The target is cytochrome c552 from Aquificota.

Target sequence: MKKLLLAGLAVAGLTFAADGKAIFQQKGCGSCHQANVDTVGPSLKKIAQAYAGKEDQLIKFLKGEAPAIVDPAKEAIMKPQLTMLKGLSDAELKALADFILSHK

Starting nanobody, numbered sequentially along the chain: EVQLVESGGGQVETGGSLRLSCQASGSGFSLYLMAWFRQRPGKEREFVATIPPGGVFTTYGSSVKGRFTISRDNAKSTVYLQMNSLKPEDTAVYYCYALYAPLESWGQGTQVTVSS

Here is the predicted structure of the unmutated complex.
């Protein structure tokens, strides 16, 4: 009997970690950030290009611990939105950052 | 772009309430993020509240959260700020703000004065 499904289940059990797309949606980020076009805020593509190789800096920004590098003139409106991310774990913030950076 | 006119400011006692309105003219109001900022005497302009195009994910400055409520009526191209439990430190010029990058607009401001 092939019990490889149980091995696959063990891997699936490890995949309940943070889901960056779900966090992005649950925190309302899509109201201002679209994948490929600037609307209220810069596109995820523009953000991902600006933060390429700089995931730690993006995570610091999401924590409110670093200045914006995309459209800093709108920081006064964007920084207060980051309060919706308070309470996220480091793993959740990394998952969100990975999702954003996937839009290169 | 939109042009913004605030109204509803005035003088009120501590503990009182006021409702500010911001009427937008121009096209595309429903696409804009709307916000309120204020400038207290001797201070930099500071964030008060936002309401995004969908109207759901509102945010507030820490000093007003729980006391102020932002709302919008897209049919009337109007955004509101309901201000309850007012304190003297809420005395400021309140500015309406609209954003749909790169377009942004500021209103002229309305004075709110909270007497002790």
């Amino acid at each position: 009997m092939k019990k490889l499904l149980l091995a696959g289940l063990a891997v699936a059990g490890l995949t309940f970690a943070a889901d960056g797309k779900a966090i992005f949606q649950q925190k309302g980020c899509g109201s201002c950030h679209q994948a490929n076009v600037d609307t209220v805020g810069p596109s995820l593509k523009k953000i991902a290009q600006a933060y390429a190789g700089k995931e730690d800096q993006l995570i610091k920004f999401l924590k409110g611990e670093a200045p914006a590098i995309v459209d800093p003139a709108k920081e006064a409106i964007m920084k207060p939105q980051l309060t919706m991310l308070k309470g996220l774990s480091d793993a959740e913030l990394k998952a969100l950052a990975d999702f954003i950076l996937s839009h290169k | 772009e939109v042009q913004l006119v605030e109204s509803g400011g005035g003088q009120v006692e501590t503990g009182g309430s006021l409702r500010l309105s911001c009427q937008a003219s121009g096209s595309g109001f429903s696409l804009y993020l709307m916000a309120w900022f204020r400038q207290r005497p001797g201070k930099e302009r500071e964030f008060v509240a936002t309401i995004p195009p969908g109207g759901v994910f509102t945010t507030y400055g820490s000093s007003v959260k729980g006391r102020f409520t932002i709302s919008r009526d897209n049919a009337k191209s109007t955004v509101y700020l309901q201000m309850n439990s007012l304190k003297p430190e809420d005395t400021a010029v309140y500015y309406c703000y609209a954003l749909y990058a790169p377009l942004e607009s500021w209103g002229q401001g309305t004075q709110v004065t909270v007497s002790s």

All structures and binding changes here are computed predictions, not laboratory measurements.

## Design 1: Y100S

The binder's Y100, in CDR3, rests against target loop residue T39. The predicted effect of Y100S is unfavorable for binding. The variant cannot be placed reliably, but serine probably covers too little of the loop. The starting nanobody remains the baseline, the best design so far.

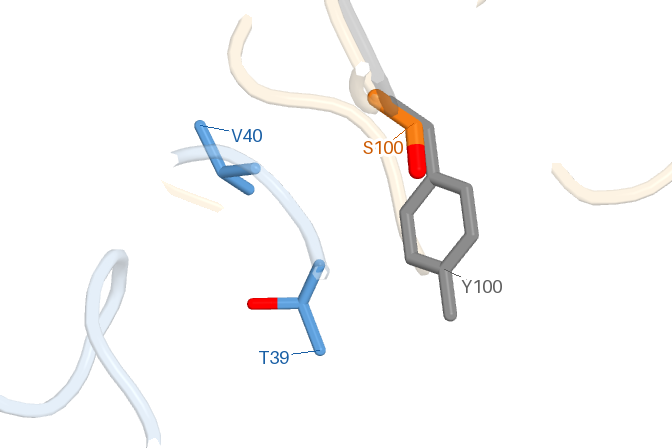
Y100S beside target T39 and V40, with the old side chain gray, the new one orange and target residues blue. Only one of the repeated predictions is pictured each time, with dashes for its possible hydrogen bonds; the text counts only contacts that most of the models share.

## Design 2: P52R/F57H

In CDR2, P52 grazes target S31, while F57 lies against target K27, G28 and M84. Given P52R/F57H, the binder is expected to bind worse. Its position becomes uncertain; added charge or a more polar ring could be responsible.

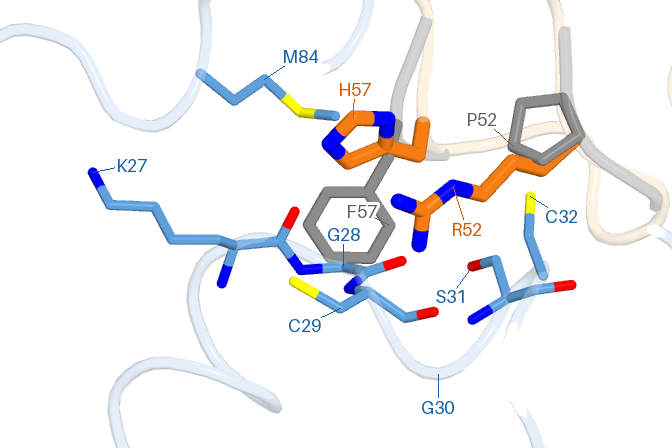
P52R/F57H overlaid on the baseline pose, near target K27, G28, S31 and M84.

## Design 3: L31K/M34L/F57M/Y100R

In CDR1, L31 brushes target V40 and M34 has no steady partner. F57 meets target K27, G28 and M84, and Y100 meets target T39. Following L31K/M34L/F57M/Y100R, the modelled complex is far less stable, with no dependable arrangement. Losing two aromatic contacts is a plausible cause.

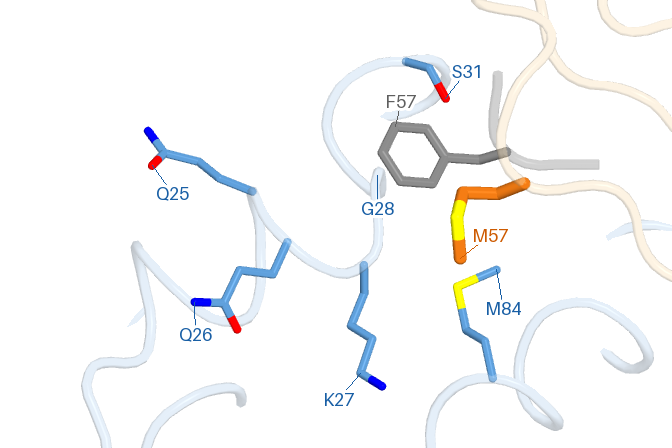
F57M near target K27, G28 and M84.

## Design 4: Y97R/L99P

In CDR3, Y97 touches target I77, and L99 touches target V40 and K74. Think of Y97R/L99P as a large predicted downgrade to binding. The new contacts are unresolved, but arginine may suit the nonpolar surface poorly, and proline may distort the backbone.

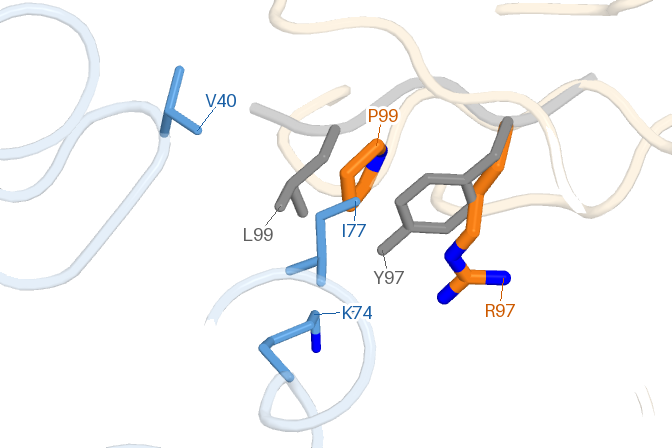
Y97R/L99P overlaid on the baseline pose, near target V40, K74 and I77.

## Design 5: T50V/Y97R/Y100M/A101T

The binder's T50 and Y97 contact target I77, and T50 hydrogen-bonds to target Q81. Y100 and the A101 backbone engage target T39. The computed effect of these replacements is strongly unfavorable for binding, and no clear binding mode emerges. Valine lacks threonine's hydrogen-bonding hydroxyl, one of several possible costs.

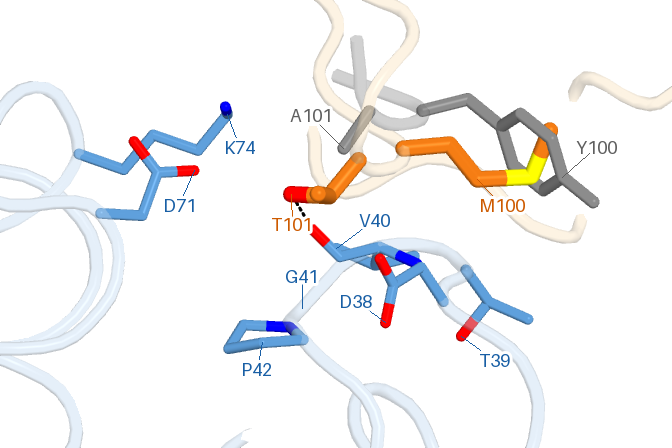
Y100M/A101T near target T39, V40 and K74.

## Design 6: L33G/T59N/L99R/A101L

The binder's L33 contacts target V40 and I77, and L99 contacts target V40 and K74. T59 and the A101 backbone hydrogen-bond to target Q81 and T39, respectively. With all four replaced, the binder is predicted to bind far worse. Its placement is unclear, though removing both leucines probably strips away hydrophobic packing.

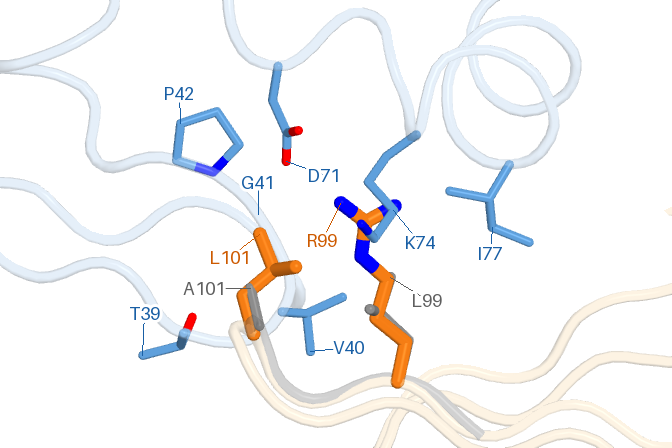
L99R/A101L overlaid on the baseline pose, near target T39, V40 and K74.

## Design 7: A35I

A35, in CDR1, only just reaches target I77. Following A35I, the computed complex is much less stable. No trustworthy geometry results, and the likely explanation is that isoleucine crowds a space suited to a small residue.

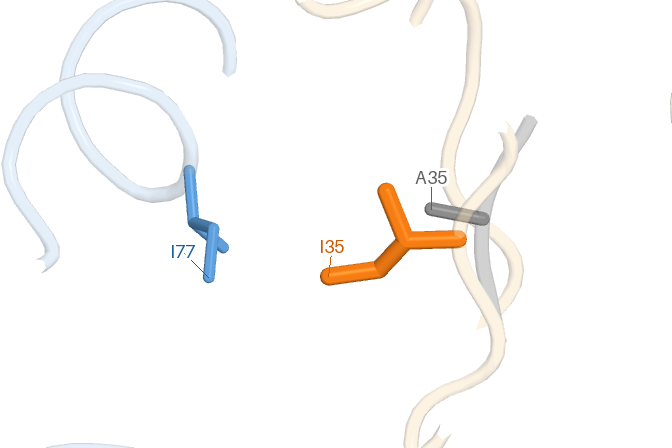
A35I beside target I77.

## Design 8: P53Y

P53, in CDR2, sits against target V40. P53Y amounts to a major downgrade in predicted binding. The fit is undetermined; tyrosine may be too bulky, or the loop may depend on proline's rigidity.

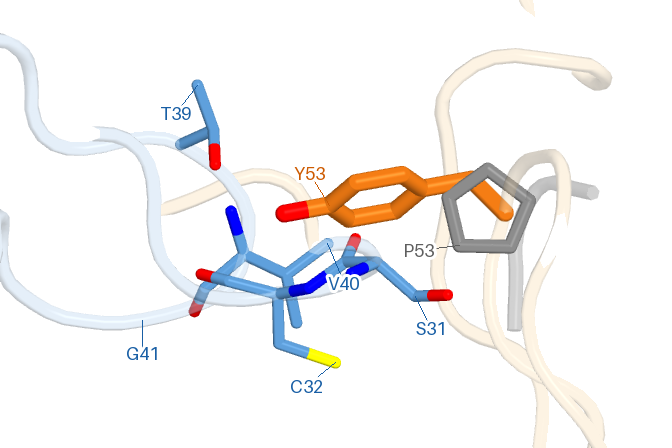
P53Y overlaid on the baseline pose, near target S31, C32 and V40.

## Design 9: Y97N/Y100F

The binder's Y97 and Y100 lean on target I77 and T39, respectively. The modelled effect of Y97N/Y100F is highly unfavorable for binding, leaving the contacts uncertain. Removing the ring at 97 is the more drastic change, but the lost hydroxyl at 100 could also matter.

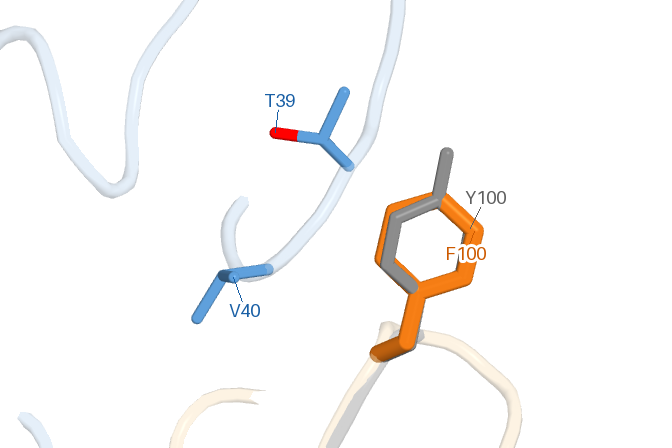
Y100F overlaid on the baseline pose, near target T39 and V40.

## Design 10: L33I

L33, in CDR1, bridges target V40 and I77. Given L33I, the binder is expected to bind much worse, and it finds no convincing orientation. Because size and hydrophobicity are preserved, shape probably matters: isoleucine branches closer to the backbone.

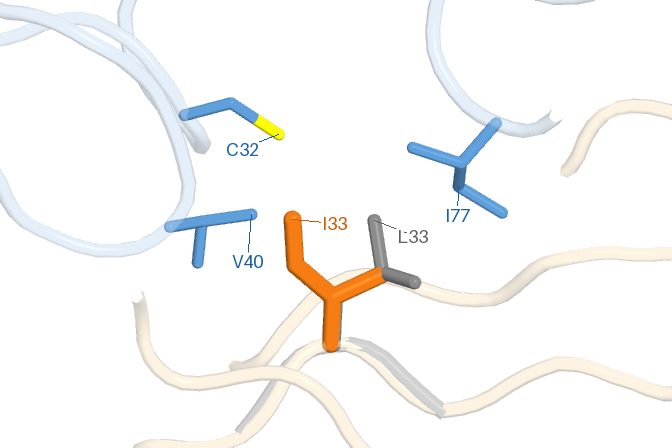
L33I overlaid on the baseline pose, near target C32, V40 and I77.

## Design 11: T59V

T59, in CDR2, hydrogen-bonds to target Q81 and lies against both it and target M84. Following T59V, the predicted complex is more stable. Valine gives up the hydrogen bond, keeps both neighbors and adds target P80. A methyl group apparently suits this largely nonpolar helical patch better than a hydroxyl, which must shed water on binding. This design becomes the baseline.

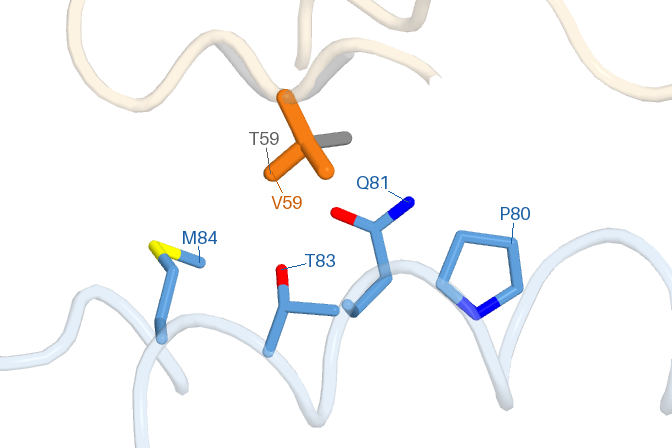
T59V near target P80, Q81 and M84.

## Design 12: L99V

The binder's L99 spans target V40 and K74. Think of L99V as a steep downgrade to modelled binding. The resulting contacts cannot be assigned, but the shorter valine may fail to reach across this surface.

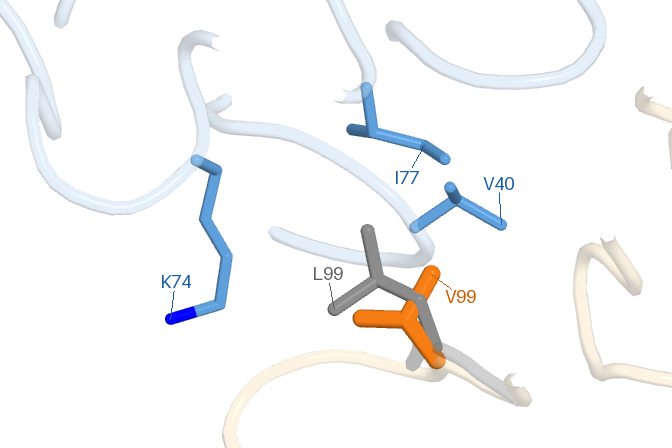
L99V overlaid on the baseline pose, near target V40, K74 and I77.

## Design 13: L31N/A101G

The binder's L31 lightly touches target V40, and A101 forms a backbone hydrogen bond with target T39. The predicted effect of L31N/A101G is favorable for binding. N31 stays peripheral, while G101 bonds to the backbones of both target T39 and V40. The binder's E104 loses its salt bridge to target K74. Glycine may let the backbones pair more closely, although neither replacement is tested alone. Both join the baseline.

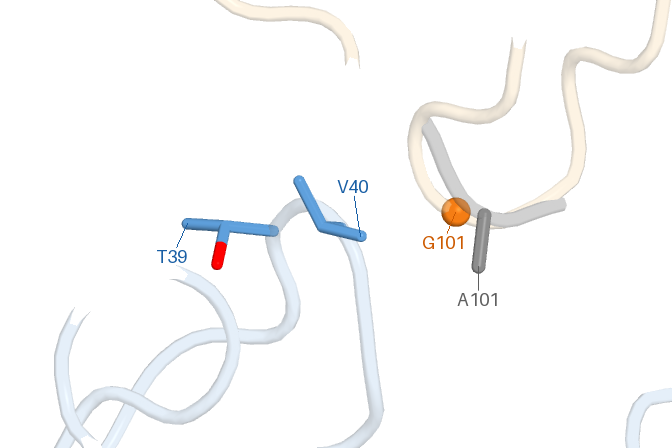
A101G beside target T39 and V40.

## Design 14: F57Y/G101E

The baseline's F57 contacts target Q26, K27, G28 and M84, while G101 pairs with target T39 and V40. Given F57Y/G101E, the binder is predicted to bind far worse.

Y57 keeps the ring's contacts except target Q26. E101 retains the backbone bonds, touches target G41 and forms a salt bridge with target K74, but lies near the negative target D71. Packing is also lost between P52 and target S31, and between Y100 and target V40. Repulsion and looser packing may outweigh the salt bridge, with either replacement potentially contributing.

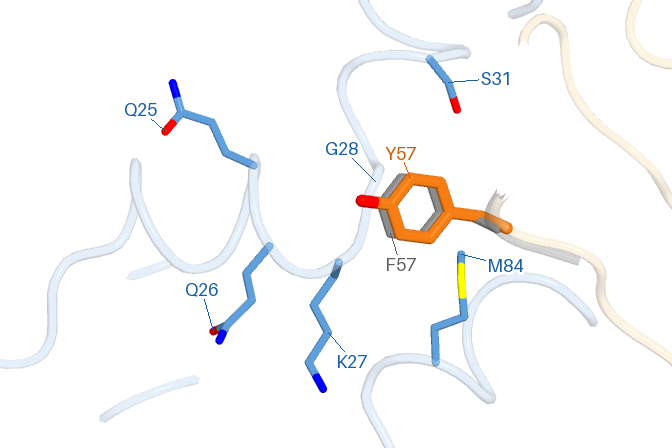
F57Y near target Q26, K27, G28 and M84.

## Design 15: M34L

The binder's M34 makes no lasting target contact. Following M34L, the modelled complex is less stable. Leucine makes none either, yet T50 loses its packing with target I77 and its hydrogen bond to target Q81. This suggests an indirect shift within the nanobody.

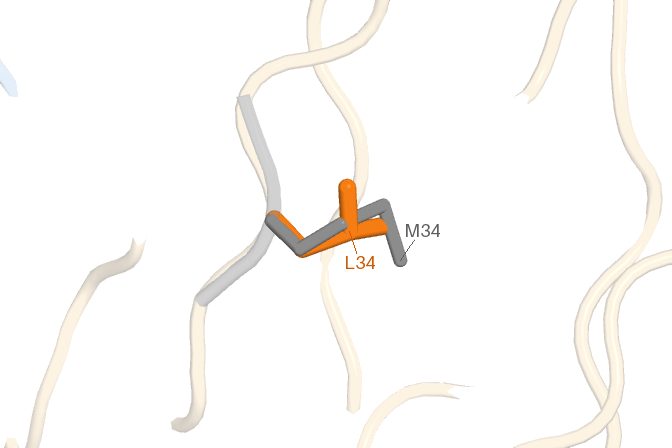
M34L, with no target residue close enough to draw.

## Design 16: V56I

V56, in CDR2, has no consistent partner on the target. Think of V56I as a roughly neutral replacement for predicted binding. Isoleucine is similarly uninvolved, which probably explains the result. The baseline is unchanged.

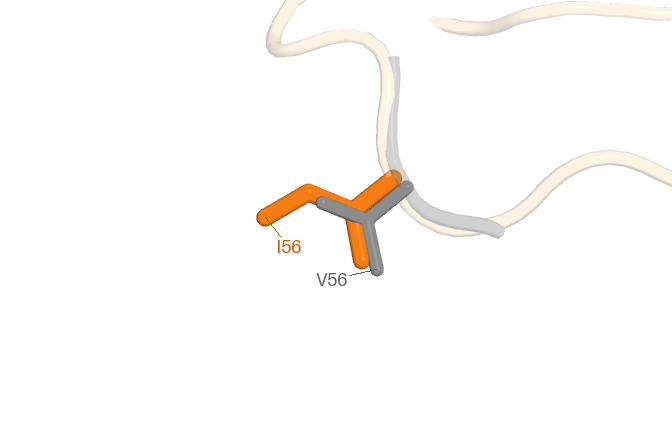
V56I, with no target residue within drawing range.

## Design 17: M34L/A35G/P52D/V56I

The baseline's A35 skims target I77 and P52 rests on target S31, while M34 and V56 lack steady contacts. The computed effect of the four replacements is favorable for binding, and all enter the baseline.

D52 still meets target S31, whereas L34, G35 and I56 have no steady target partners, and P53 loses its packing with target V40. These contacts do not explain the gain. Since M34L alone is unfavorable and V56I neutral, A35G, P52D or an interplay among the replacements is presumably responsible.

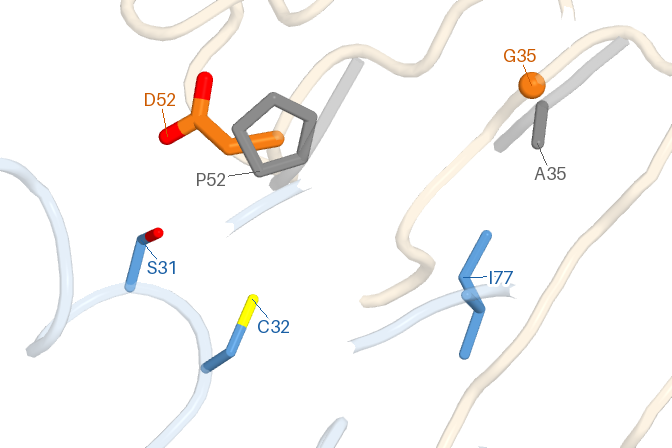
A35G/P52D near target S31, C32 and I77.

## Design 18: D52K/F57K/G101I/E104Q

In CDR2, D52 touches target S31, and F57 touches target K27, G28 and M84. In CDR3, G101 pairs with target T39 and V40, and E104 rests on target K74. With these replacements, the binder is expected to bind much worse. Its placement is unreliable, but the more positive surface may repel the target's lysines, and isoleucine may obstruct backbone pairing.

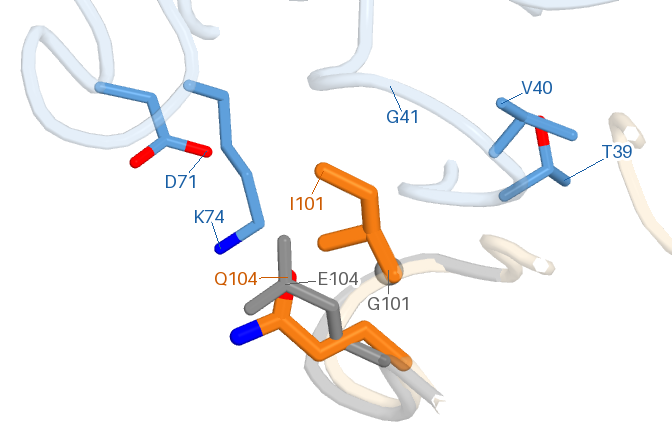
G101I/E104Q overlaid on the baseline pose, near target T39, V40 and K74.

## What the target favors

Design 17 is the best overall. It carries L31N/M34L/A35G/P52D/V56I/T59V/A101G and is predicted to bind far better than the starting nanobody, through a confidently modelled interface.

Final sequence: EVQLVESGGGQVETGGSLRLSCQASGSGFSNYLLGWFRQRPGKEREFVATIDPGGIFTVYGSSVKGRFTISRDNAKSTVYLQMNSLKPEDTAVYYCYALYGPLESWGQGTQVTVSS

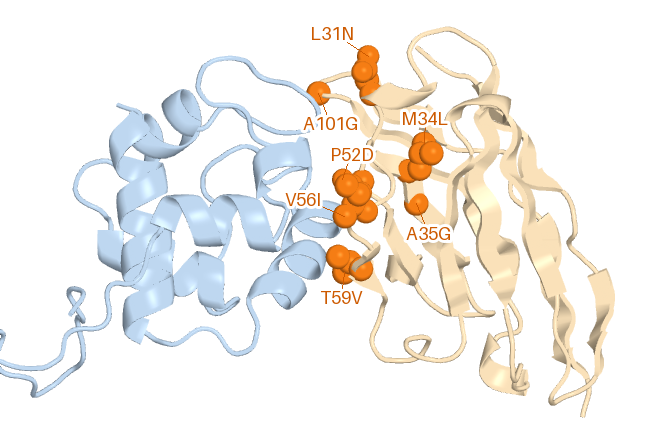
The final complex, with the target pale blue, the binder pale orange and side chains that differ from the start as orange spheres.

The predictions favor a closely fitted hydrophobic surface around target V40 and I77, built from the binder's L33, Y97 and L99 and framework residues F37 and F47. Binder position 59 favors valine over threonine against target P80, Q81 and M84, while T50 supplies a hydrogen bond to target Q81. The best design also keeps aromatic residues at binder positions 57 and 100, and has glycine at 101 pairing with the backbone of target T39 and V40.

The clearest predicted liabilities in the binder are isoleucine at 33, valine at 99, added bulk at 35 or 53, and serine at 100. Combined replacements argue more tentatively against positive charge at 52, 57, 97 or 99, and against larger residues at 101. On this target, the models appear to favor exact shape as well as nonpolar character.